# Fitting an antibody to the ATP synthase epsilon chain

Picture a surface built mostly of beta strands, with nonpolar side chains lying among polar and charged ones. This was the face of the Streptococcus pyogenes serotype M2 ATP synthase epsilon chain that our antibody Fv covered. All structures and outcomes were computed rather than measured, each effect resting on a prediction model's score for the interface.

The target: MTQMTVQVVTPDGIKYDHHAKCISVTTPDGEMGILPNHINLIAPLQVHEMKIRRGGEDEKVDWIAINGGIIEIKDNVVTIVADSAERDRDIDVSRAERAKLRAEREIAQAETTHNIDEVRRAKVALRRALNRINVSKK

The starting antibody: VH: QVQLVQSGAEVKKPGASVKVSCKASGYTLLLDLIHWVRQAPGQGLEWMGRILPLFGWTKYAPRLQDRVTMTRDTSTSTVYMELSSLRSEDTAVYYCARYENGGFSYWGQGTTVTVSS VL: DVVMTQSPLSLPVTLGQPASISCKSSQSLLDDDEEYRLNWFQQRPGQSPRRLIYWASYRASGVPDRFSGSGSGTDFTLKISRVEAEDVGVYYCMQNKHVPLTFGQGTRLEIK

The predicted pose of the binder on its target:
């Protein structure tokens, strides 16, 4: 009754599966805090960190880089479906830094040619890399 | 209130294929993982695989991966399991089950598939 | 594949008495989320399985509190504090840490 359950599903499998006391995610409309007995909903998620407060003796907090996806809340069950998601401890920081640099170069090049689609794709790649770097520091 | 309703019993000959359907009813959106588990007569349970219906993401048991295909029709909230090159040992009750945190929270009623010559 | 071994395979019990079922896995079921991915199901005759316990010790919604789960690592136990007539059936453990997911052989609980 004071807990939810949370699972994060990617094509590779389940990346997180635990009870949660509260959850913070980011939607296009802003940050959203989720507590037990939240109304049912389905919404897109932005590329951003997700914070999960497990509760229990030490009130452990888990951080997950969510690289876009969908959240569903139903009957205290929270399901996140994403193309990729990584816990802070699973992030390869060097790879994320290299992805950041590549995306920055691609943005600069695409802007000089006015290729709107390439700028947009490169900006998404940059946001994903920054998200991973940010979550790795938690 | 959530129910998983499966298609009816099937009788097949060896070498044929069978396709079993599993439809969610009520208010459920198909973002949950749907698993397939079978049970041969008088025997235990065997996991076959799972699908995420919204995107069609699948994972199959290695022993069956060359014969099993799981698909979905999002417009009807239905998933399918197709098993090809049927053998007599594929005679079983086939269940779909909704995965939630901590395992299979809801099970379909089961579909009996009998493979006989 | 992770082998799940249940004992006993047949469990006759007198009404009102406790029952205990053991499940042992060939590999540790502790995952990165610090939970043991071990589940218990009940299958009454002619019915679909029903979830009783998840993550070794959490009781599923609607399951009577006479059912409890415990264990760690590779050794797990399902206990029924007082067996009732409705508890007749086959009990399965299942691990969902490793692919493929695997079940124990089942324990048939019967009333003496």
């Amino acid at each position: 009754m004071t807990q939810m359950t949370v699972q994060v599903v990617t094509p590779d499998g389940i990346k997180y599966d635990h009870h949660a006391k509260c959850i913070s995610v980011t939607t296009p409309d802003g940050e959203m805090g989720i507590l037990p007995n939240h109304i049912n909903l389905i919404a897109p998620l932005q590329v951003h960190e997700m914070k999960i407060r497990r509760g229990g003796e030490d009130e452990k907090v888990d951080w997950i880089a969510i690289n876009g996806g969908i959240i569903e809340i139903k009957d205290n069950v929270v399901t996140i479906v994403a193309d990729s998601a990584e816990r802070d401890r699973d992030i390869d920081v060097s790879r994320a830094e290299r992805a950041k640099l590549r995306a920055e170069r691609e943005i600069a090049q695409a802007e000089t040619t006015h290729n709107i689609d390439e700028v947009r794709r490169a900006k998404v790649a940059l946001r994903r890399a920054l998200n991973r770097i940010n979550v790795s520091k938690k | 209130q959530v129910q998983l309703v499966q298609s009816g019993a099937e009788v097949k000959k060896p070498g044929a294929s069978v396709k079993v359907s599993c439809k969610a009813s009520g208010y459920t959106l198909l973002l949950d993982l749907i698993h397939w588990v079978r049970q041969a007569p008088g025997q235990g349970l065997e996991w076959m695989g799972r699908i995420l219906p919204l995107f069609g993401w699948t994972k199959y048991a290695p022993r069956l991966q060359d014969r099993v295909t799981m698909t979905r029709d999002t417009s009807t909230s239905t998933v399918y399991m197709e098993l090809s090159s049927l053998r007599s040992e594929d005679t079983a009750v086939y269940y779909c089950a909704r995965y939630e945190n901590g395992g299979f929270s809801y099970w379909g009623q089961g579909t009996t598939v009998t493979v006989s010559s | 594949d992770v082998v799940m071994t249940q004992s006993p395979l047949s469990l006759p019990v007198t009404l009102g008495q406790p029952a205990s079922i053991s499940c042992k896995s060939s590999q540790s079921l502790l995952d990165d989320d610090e939970e043991y991915r071990l589940n218990w199901f009940q299958q009454r005759p002619g019915q679909s399985p029903r979830r009783l316990i998840y993550w070794a010790s959490y009781r599923a919604s609607g399951v009577p509190d006479r059912f409890s789960g415990s264990g760690s690592g590779t050794d797990f136990t399902l206990k029924i504090s007082r067996v009732e007539a409705e508890d007749v059936g086959v009990y399965y453990c299942m691990q969902n840490k490793h692919v493929p997911l695997t079940f124990g052989q089942g324990t048939r609980l019967e009333i003496k």

Numbering runs sequentially along each chain. Antibody residues carry VH or VL, and unlabelled residues are the target's. Each step edited the best design so far, the parent.

## Step 1: VH L31F + D32Q + Y99W

We began without a reliable pose, so VH Leu31, VH Asp32 and VH Tyr99 had no assignable partners. Replacing them was predicted to strengthen binding greatly, and the edits were kept. VH Phe31 lay against Ile42, Ile70, Glu72, Thr79 and Val81, VH Gln32 grazed that patch's edge, and VH Trp99 hydrogen-bonded to Asp17. A ring on largely nonpolar ground plausibly helped, though no edit was tested alone.

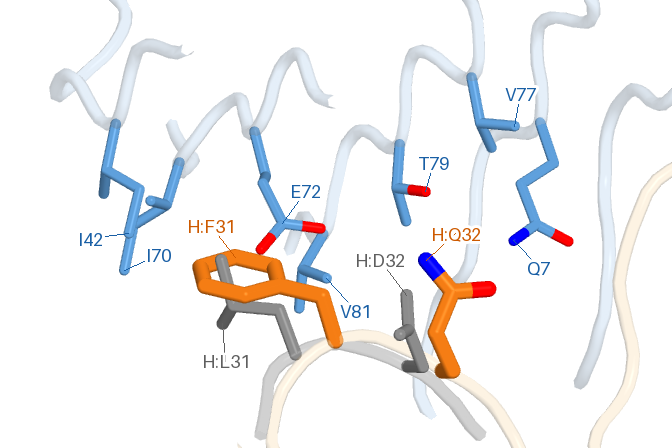
VH L31F + D32Q near Ile42, Ile70, Glu72 and Val81, with old side chains gray, new ones orange and target residues blue. These views use one predicted model apiece and draw its polar contacts as dashes; the description keeps to bonds found in a majority of the models.

## Step 2: VH F55K

VH Phe55 rested on Val81. With lysine there, the modelled interaction got stronger, giving a new parent. The lysine also rested on Val81, so the contacts did not explain the gain.

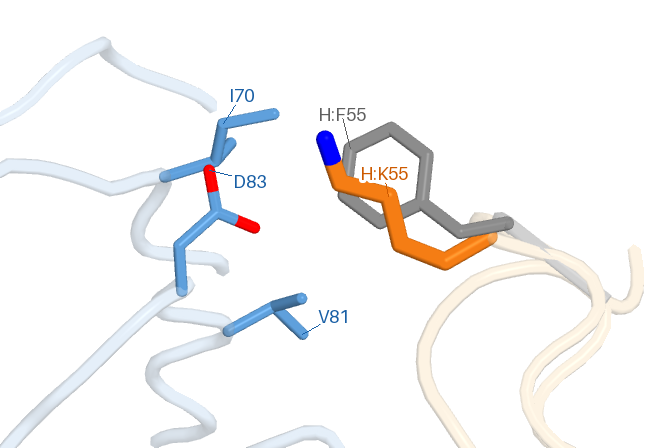
VH F55K beside Ile70, Val81 and Asp83.

## Step 3: VH F31R + W57V

VH Phe31 covered the Ile42 and Ile70 patch, while VH Trp57 covered Thr10, Pro11 and Val81. The edits were predicted to destabilize the complex severely and were dropped. No reliable pose remained, perhaps because a charge met nonpolar surface, valine covered too little, or both.

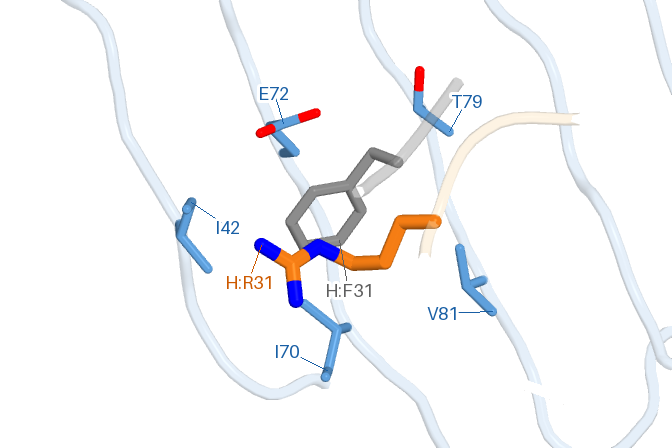
VH F31R with Ile42, Ile70 and Val81.

## Step 4: VH L29F + VL R37Q + VL Y58N

VH Leu29 had no steady partner, VL Arg37 hydrogen-bonded to the Asp17 backbone, and VL Tyr58 leaned on His19. The variant was inferior by the score, so the parent stayed. Neither VH Phe29 nor VL Gln37 held the target, and VL Asn58 only brushed His19. Those shorter VL side chains may have cost more than new bonds from VH Thr28 to Glu72 and Lys74 repaid.

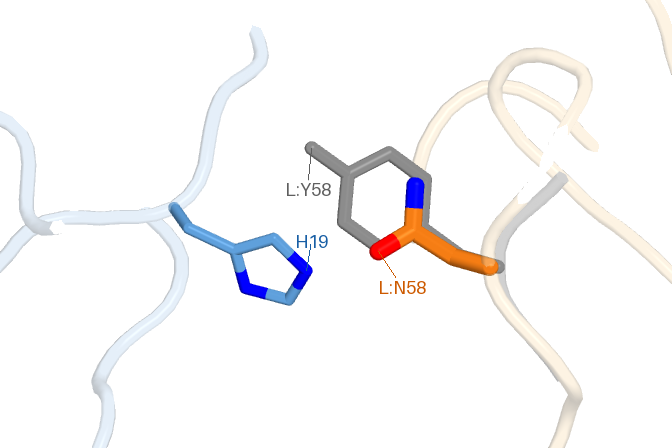
VL Y58N next to His19.

## Step 5: VL R37Y + Y58N

These edits replaced the same partners of Asp17 and His19. They were predicted to weaken binding and were discarded. VL Tyr37 skimmed Asp17 and His18 without the backbone bond, and contact with His19 faded again, suggesting a looser hold on this strand.

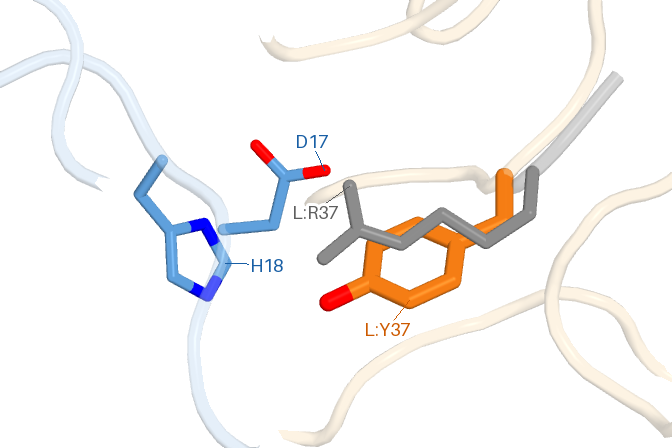
VL R37Y beside Asp17 and His18.

## Step 6: VH F31N + W57V + W99V

Here VH Phe31 sat on the Ile70 patch, VH Trp57 around Pro11, and VH Trp99 on Ile14. Exchanging them was predicted to be highly damaging, and the parent stood. As in step 3, the antibody could not be placed reliably, which suggested that these broad aromatic faces mattered collectively.

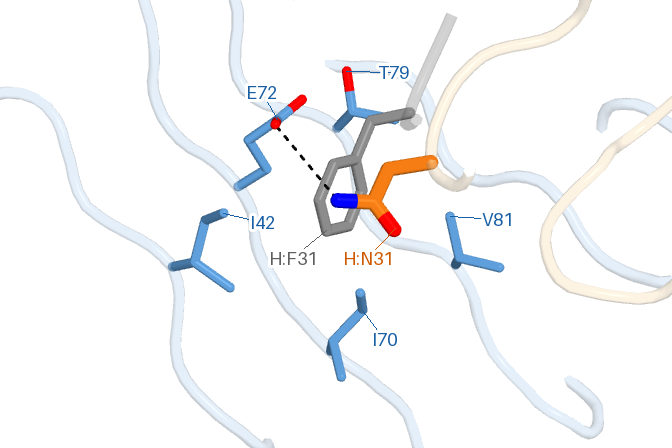
VH F31N with Ile42, Ile70 and Val81.

## Step 7: VH T28S + K55A + N101D

VH Thr28 made no lasting contact, VH Lys55 touched Val81, and VH Asn101 hydrogen-bonded to Thr5. The modelled interaction got much weaker, and nothing was kept. VH Ser28 stayed free and VH Asp101 retained the bond, but VH Ala55 lost Val81. Both phenylalanine and lysine had reached that valine, so length may have mattered, although the new negative charge was another suspect.

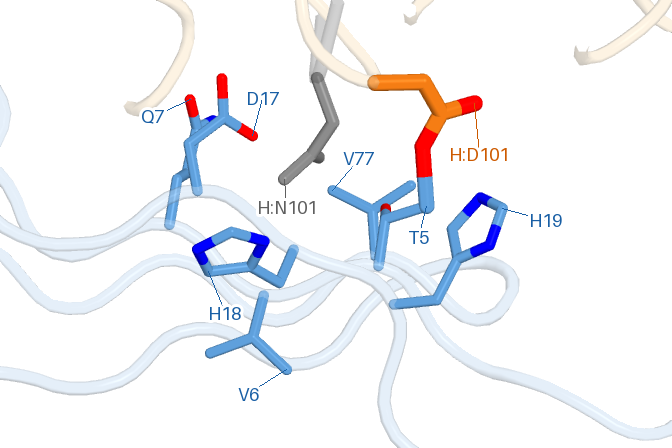
VH N101D among Thr5, Asp17 and His19.

## Step 8: VH T28S + VL E35I

VH Thr28 was still unengaged, while VL Glu35 touched and hydrogen-bonded to His18. This pair of edits was predicted to stabilize the complex and entered the parent. VH Ser28 grazed Lys74, and VL Ile35 stayed against His18 without the bond. Nearby, VL Asp33 gained a hydrogen bond to His18 and a salt bridge to Arg54. Removing an acid from this crowded acidic loop may have let another settle better.

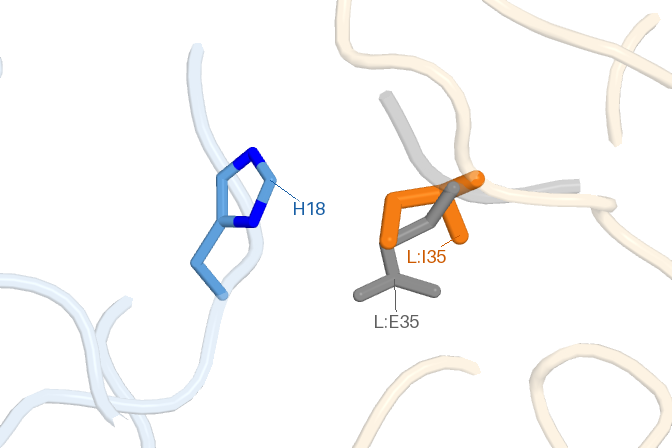
VL E35I next to His18.

## Step 9: VL D33Q

VL Asp33 now held His18 and formed salt bridges with Arg54, Arg87 and Arg89. Glutamine was predicted to be tolerated, with no gain, so the parent stayed. It hydrogen-bonded to the Asp17 backbone while VL Asp32 took up a bridge to Arg87, possibly compensating for the missing charge.

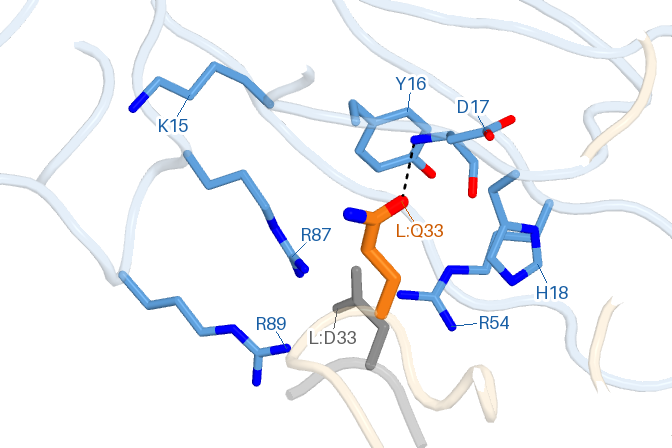
VL D33Q among Asp17, His18, Arg54, Arg87 and Arg89.

## Step 10: VH N101D + VL E34G + VL Y58N

VH Asn101 lay on Thr5, VL Glu34 brushed Lys60, and VL Tyr58 met His19. The combination was predicted to weaken binding and was set aside. VH Asp101 bonded to Thr5 and His19, but VL Gly34 touched nothing steadily and VL Asn58 scarcely reached His19. VH Gly102 also lost its backbone bond to Asp17, so scattered losses apparently outweighed the new bonds.

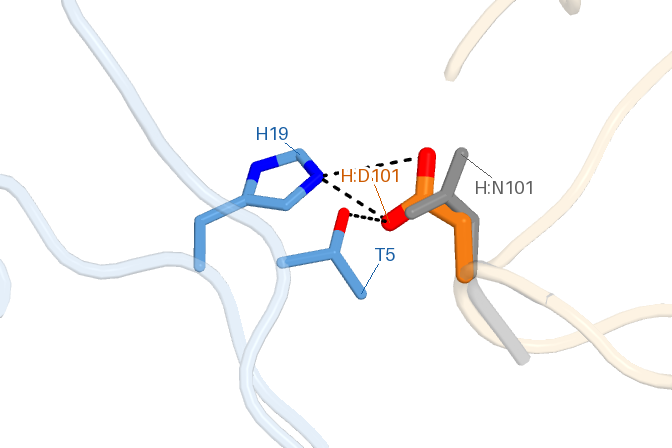
VH N101D with Thr5 and His19.

## Step 11: VH Q32H

VH Gln32 hydrogen-bonded to Glu72. Histidine left predicted binding about the same and was not adopted. It only grazed Glu72, so that bond seemed dispensable or was offset by shifts elsewhere.

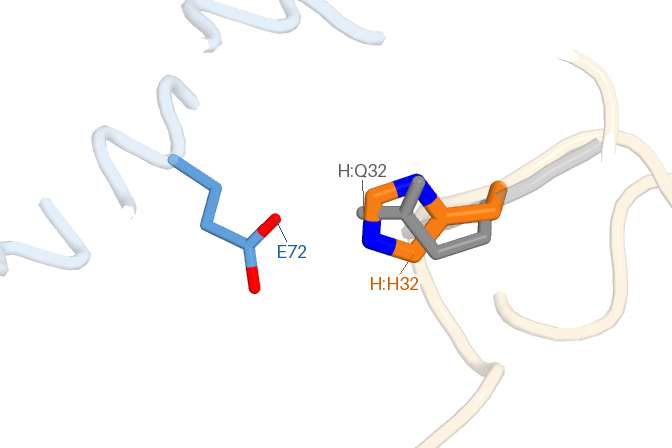
VH Q32H beside Glu72.

## Step 12: VH E100L + VH S105D + VL K97R

VH Glu100 just reached Val77, while VH Ser105 and VL Lys97 lacked steady partners. The variant was slightly superior by the score and became the parent. Of the new residues, only VH Leu100 engaged the target, nestling against Thr5 and Val77. Their methyl groups probably suited leucine better than a carboxylate, though its contribution was not isolated.

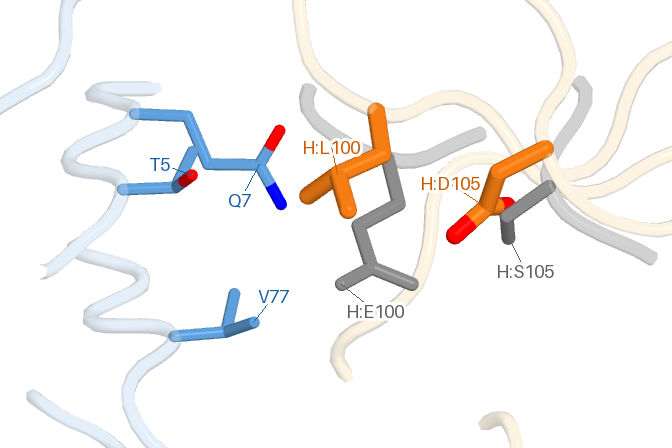
VH E100L + S105D with Thr5, Gln7 and Val77.

## Step 13: VH Y27L + VH G102K + VL Y54N

VH Tyr27 lay along Lys74, the VH Gly102 backbone bonded to Asp17, and framework residue VL Tyr54 touched and hydrogen-bonded to His19. The edits were predicted to destabilize the complex and were dropped. VH Lys102 bonded to His19 instead of Asp17, VL Asn54 disengaged, and VH Leu27 hardly met Lys74. The lysine apparently could not replace what the rings and the backbone bond had supplied.

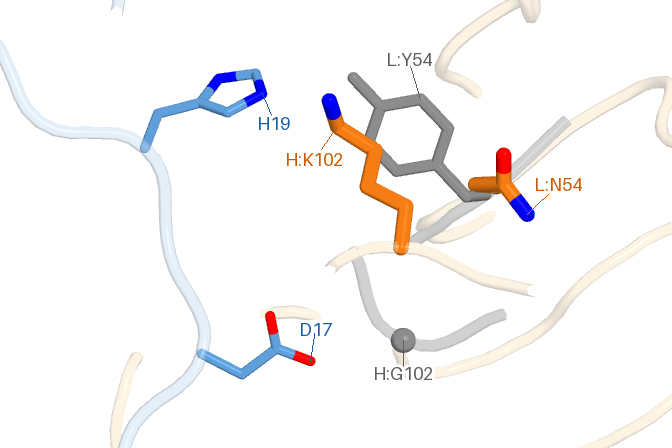
VH G102K + VL Y54N near Asp17 and His19.

## Step 14: VH R50Q + W57L + W99Y

VH Arg50 skimmed Gly13, VH Trp57 spanned Val9, Thr10, Pro11 and Val81, and VH Trp99 touched Ile14. The modelled interaction got weaker, leaving the parent in place. VH Gln50 lost contact, and VH Tyr99 kept Ile14 while bonding to Asp17. VH Leu57 retained only Pro11, making its smaller footprint a plausible cause.

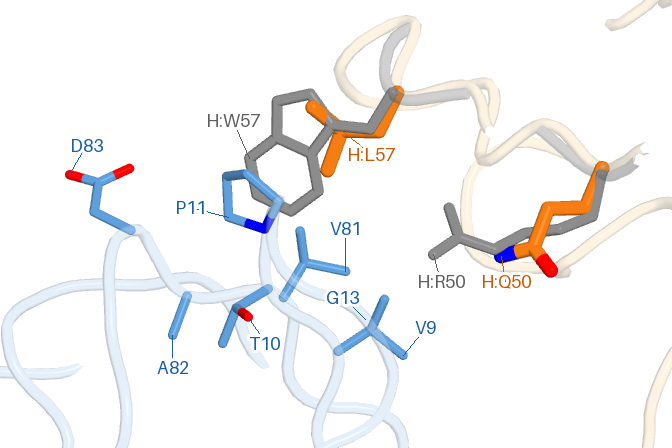
VH W57L + R50Q with Val9, Pro11, Gly13 and Val81.

## Step 15: VL L30E + I35D + Y58N

VL Leu30 had no regular partner, VL Ile35 rested on His18, and VL Tyr58 on His19. The edits were predicted to be tolerated, without benefit, and the parent remained. VL Glu30 stayed free and VL Asn58 again only brushed His19, while VL Asp35 bonded to His18 and took over the Arg54 bridge from VL Asp33. Either something compensated here, or VL Y58N had contributed little to the earlier setbacks.

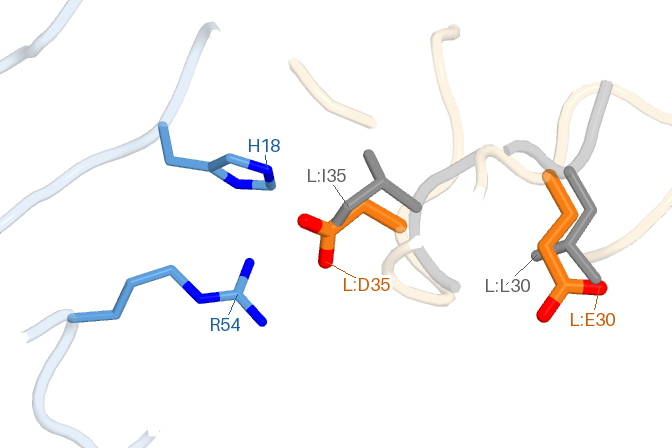
VL I35D + L30E with His18 and Arg54.

## Step 16: VH F104L

VH Phe104 had no persistent target contact. With leucine, the modelled interaction was essentially unchanged, and the edit was not kept. Leucine made no contact either, consistent with a position outside the interface.

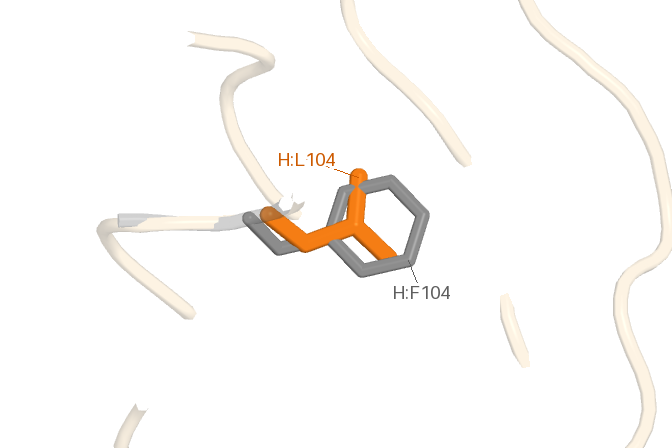
VH F104L, with no target residue close enough to draw.

## What this target wanted

The best design came from step 12 and was far superior to the start by the score, with a confidently predicted interface. It carried VH T28S + L31F + D32Q + F55K + Y99W + E100L + S105D and VL E35I + K97R.

Its sequence: VH: QVQLVQSGAEVKKPGASVKVSCKASGYSLLFQLIHWVRQAPGQGLEWMGRILPLKGWTKYAPRLQDRVTMTRDTSTSTVYMELSSLRSEDTAVYYCARWLNGGFDYWGQGTTVTVSS VL: DVVMTQSPLSLPVTLGQPASISCKSSQSLLDDDEIYRLNWFQQRPGQSPRRLIYWASYRASGVPDRFSGSGSGTDFTLKISRVEAEDVGVYYCMQNRHVPLTFGQGTRLEIK

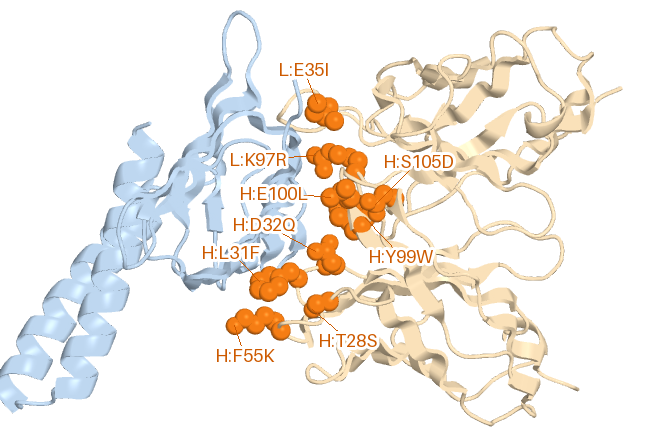
The final complex, with the target pale blue, the binder pale orange and side chains changed from the start as orange spheres.

So what should you take away? The predictions favored broad aromatic cover on nonpolar ground: VH Phe31 on Ile42, Ile70 and Val81, VH Trp57 across Val9 to Pro11, and a ring at VH 99 against Ile14. They preferred lysine to phenylalanine at VH 55 and, more tentatively, leucine at VH 100 by Val77.

On the polar side, they favored designs keeping VH Gly102 and VL Arg37 at Asp17, and VL Tyr54 at His19. An acidic VL loop faced Arg54, Arg87 and Arg89, but its individual salt bridges seemed exchangeable.

They disfavored combinations that stripped the rings from VH 31 and VH 57, cut VH 55 to alanine, put aspartate at VH 101, or loosened the hold on Asp17 through His19. Those edits came in groups, so each position's share remained an inference.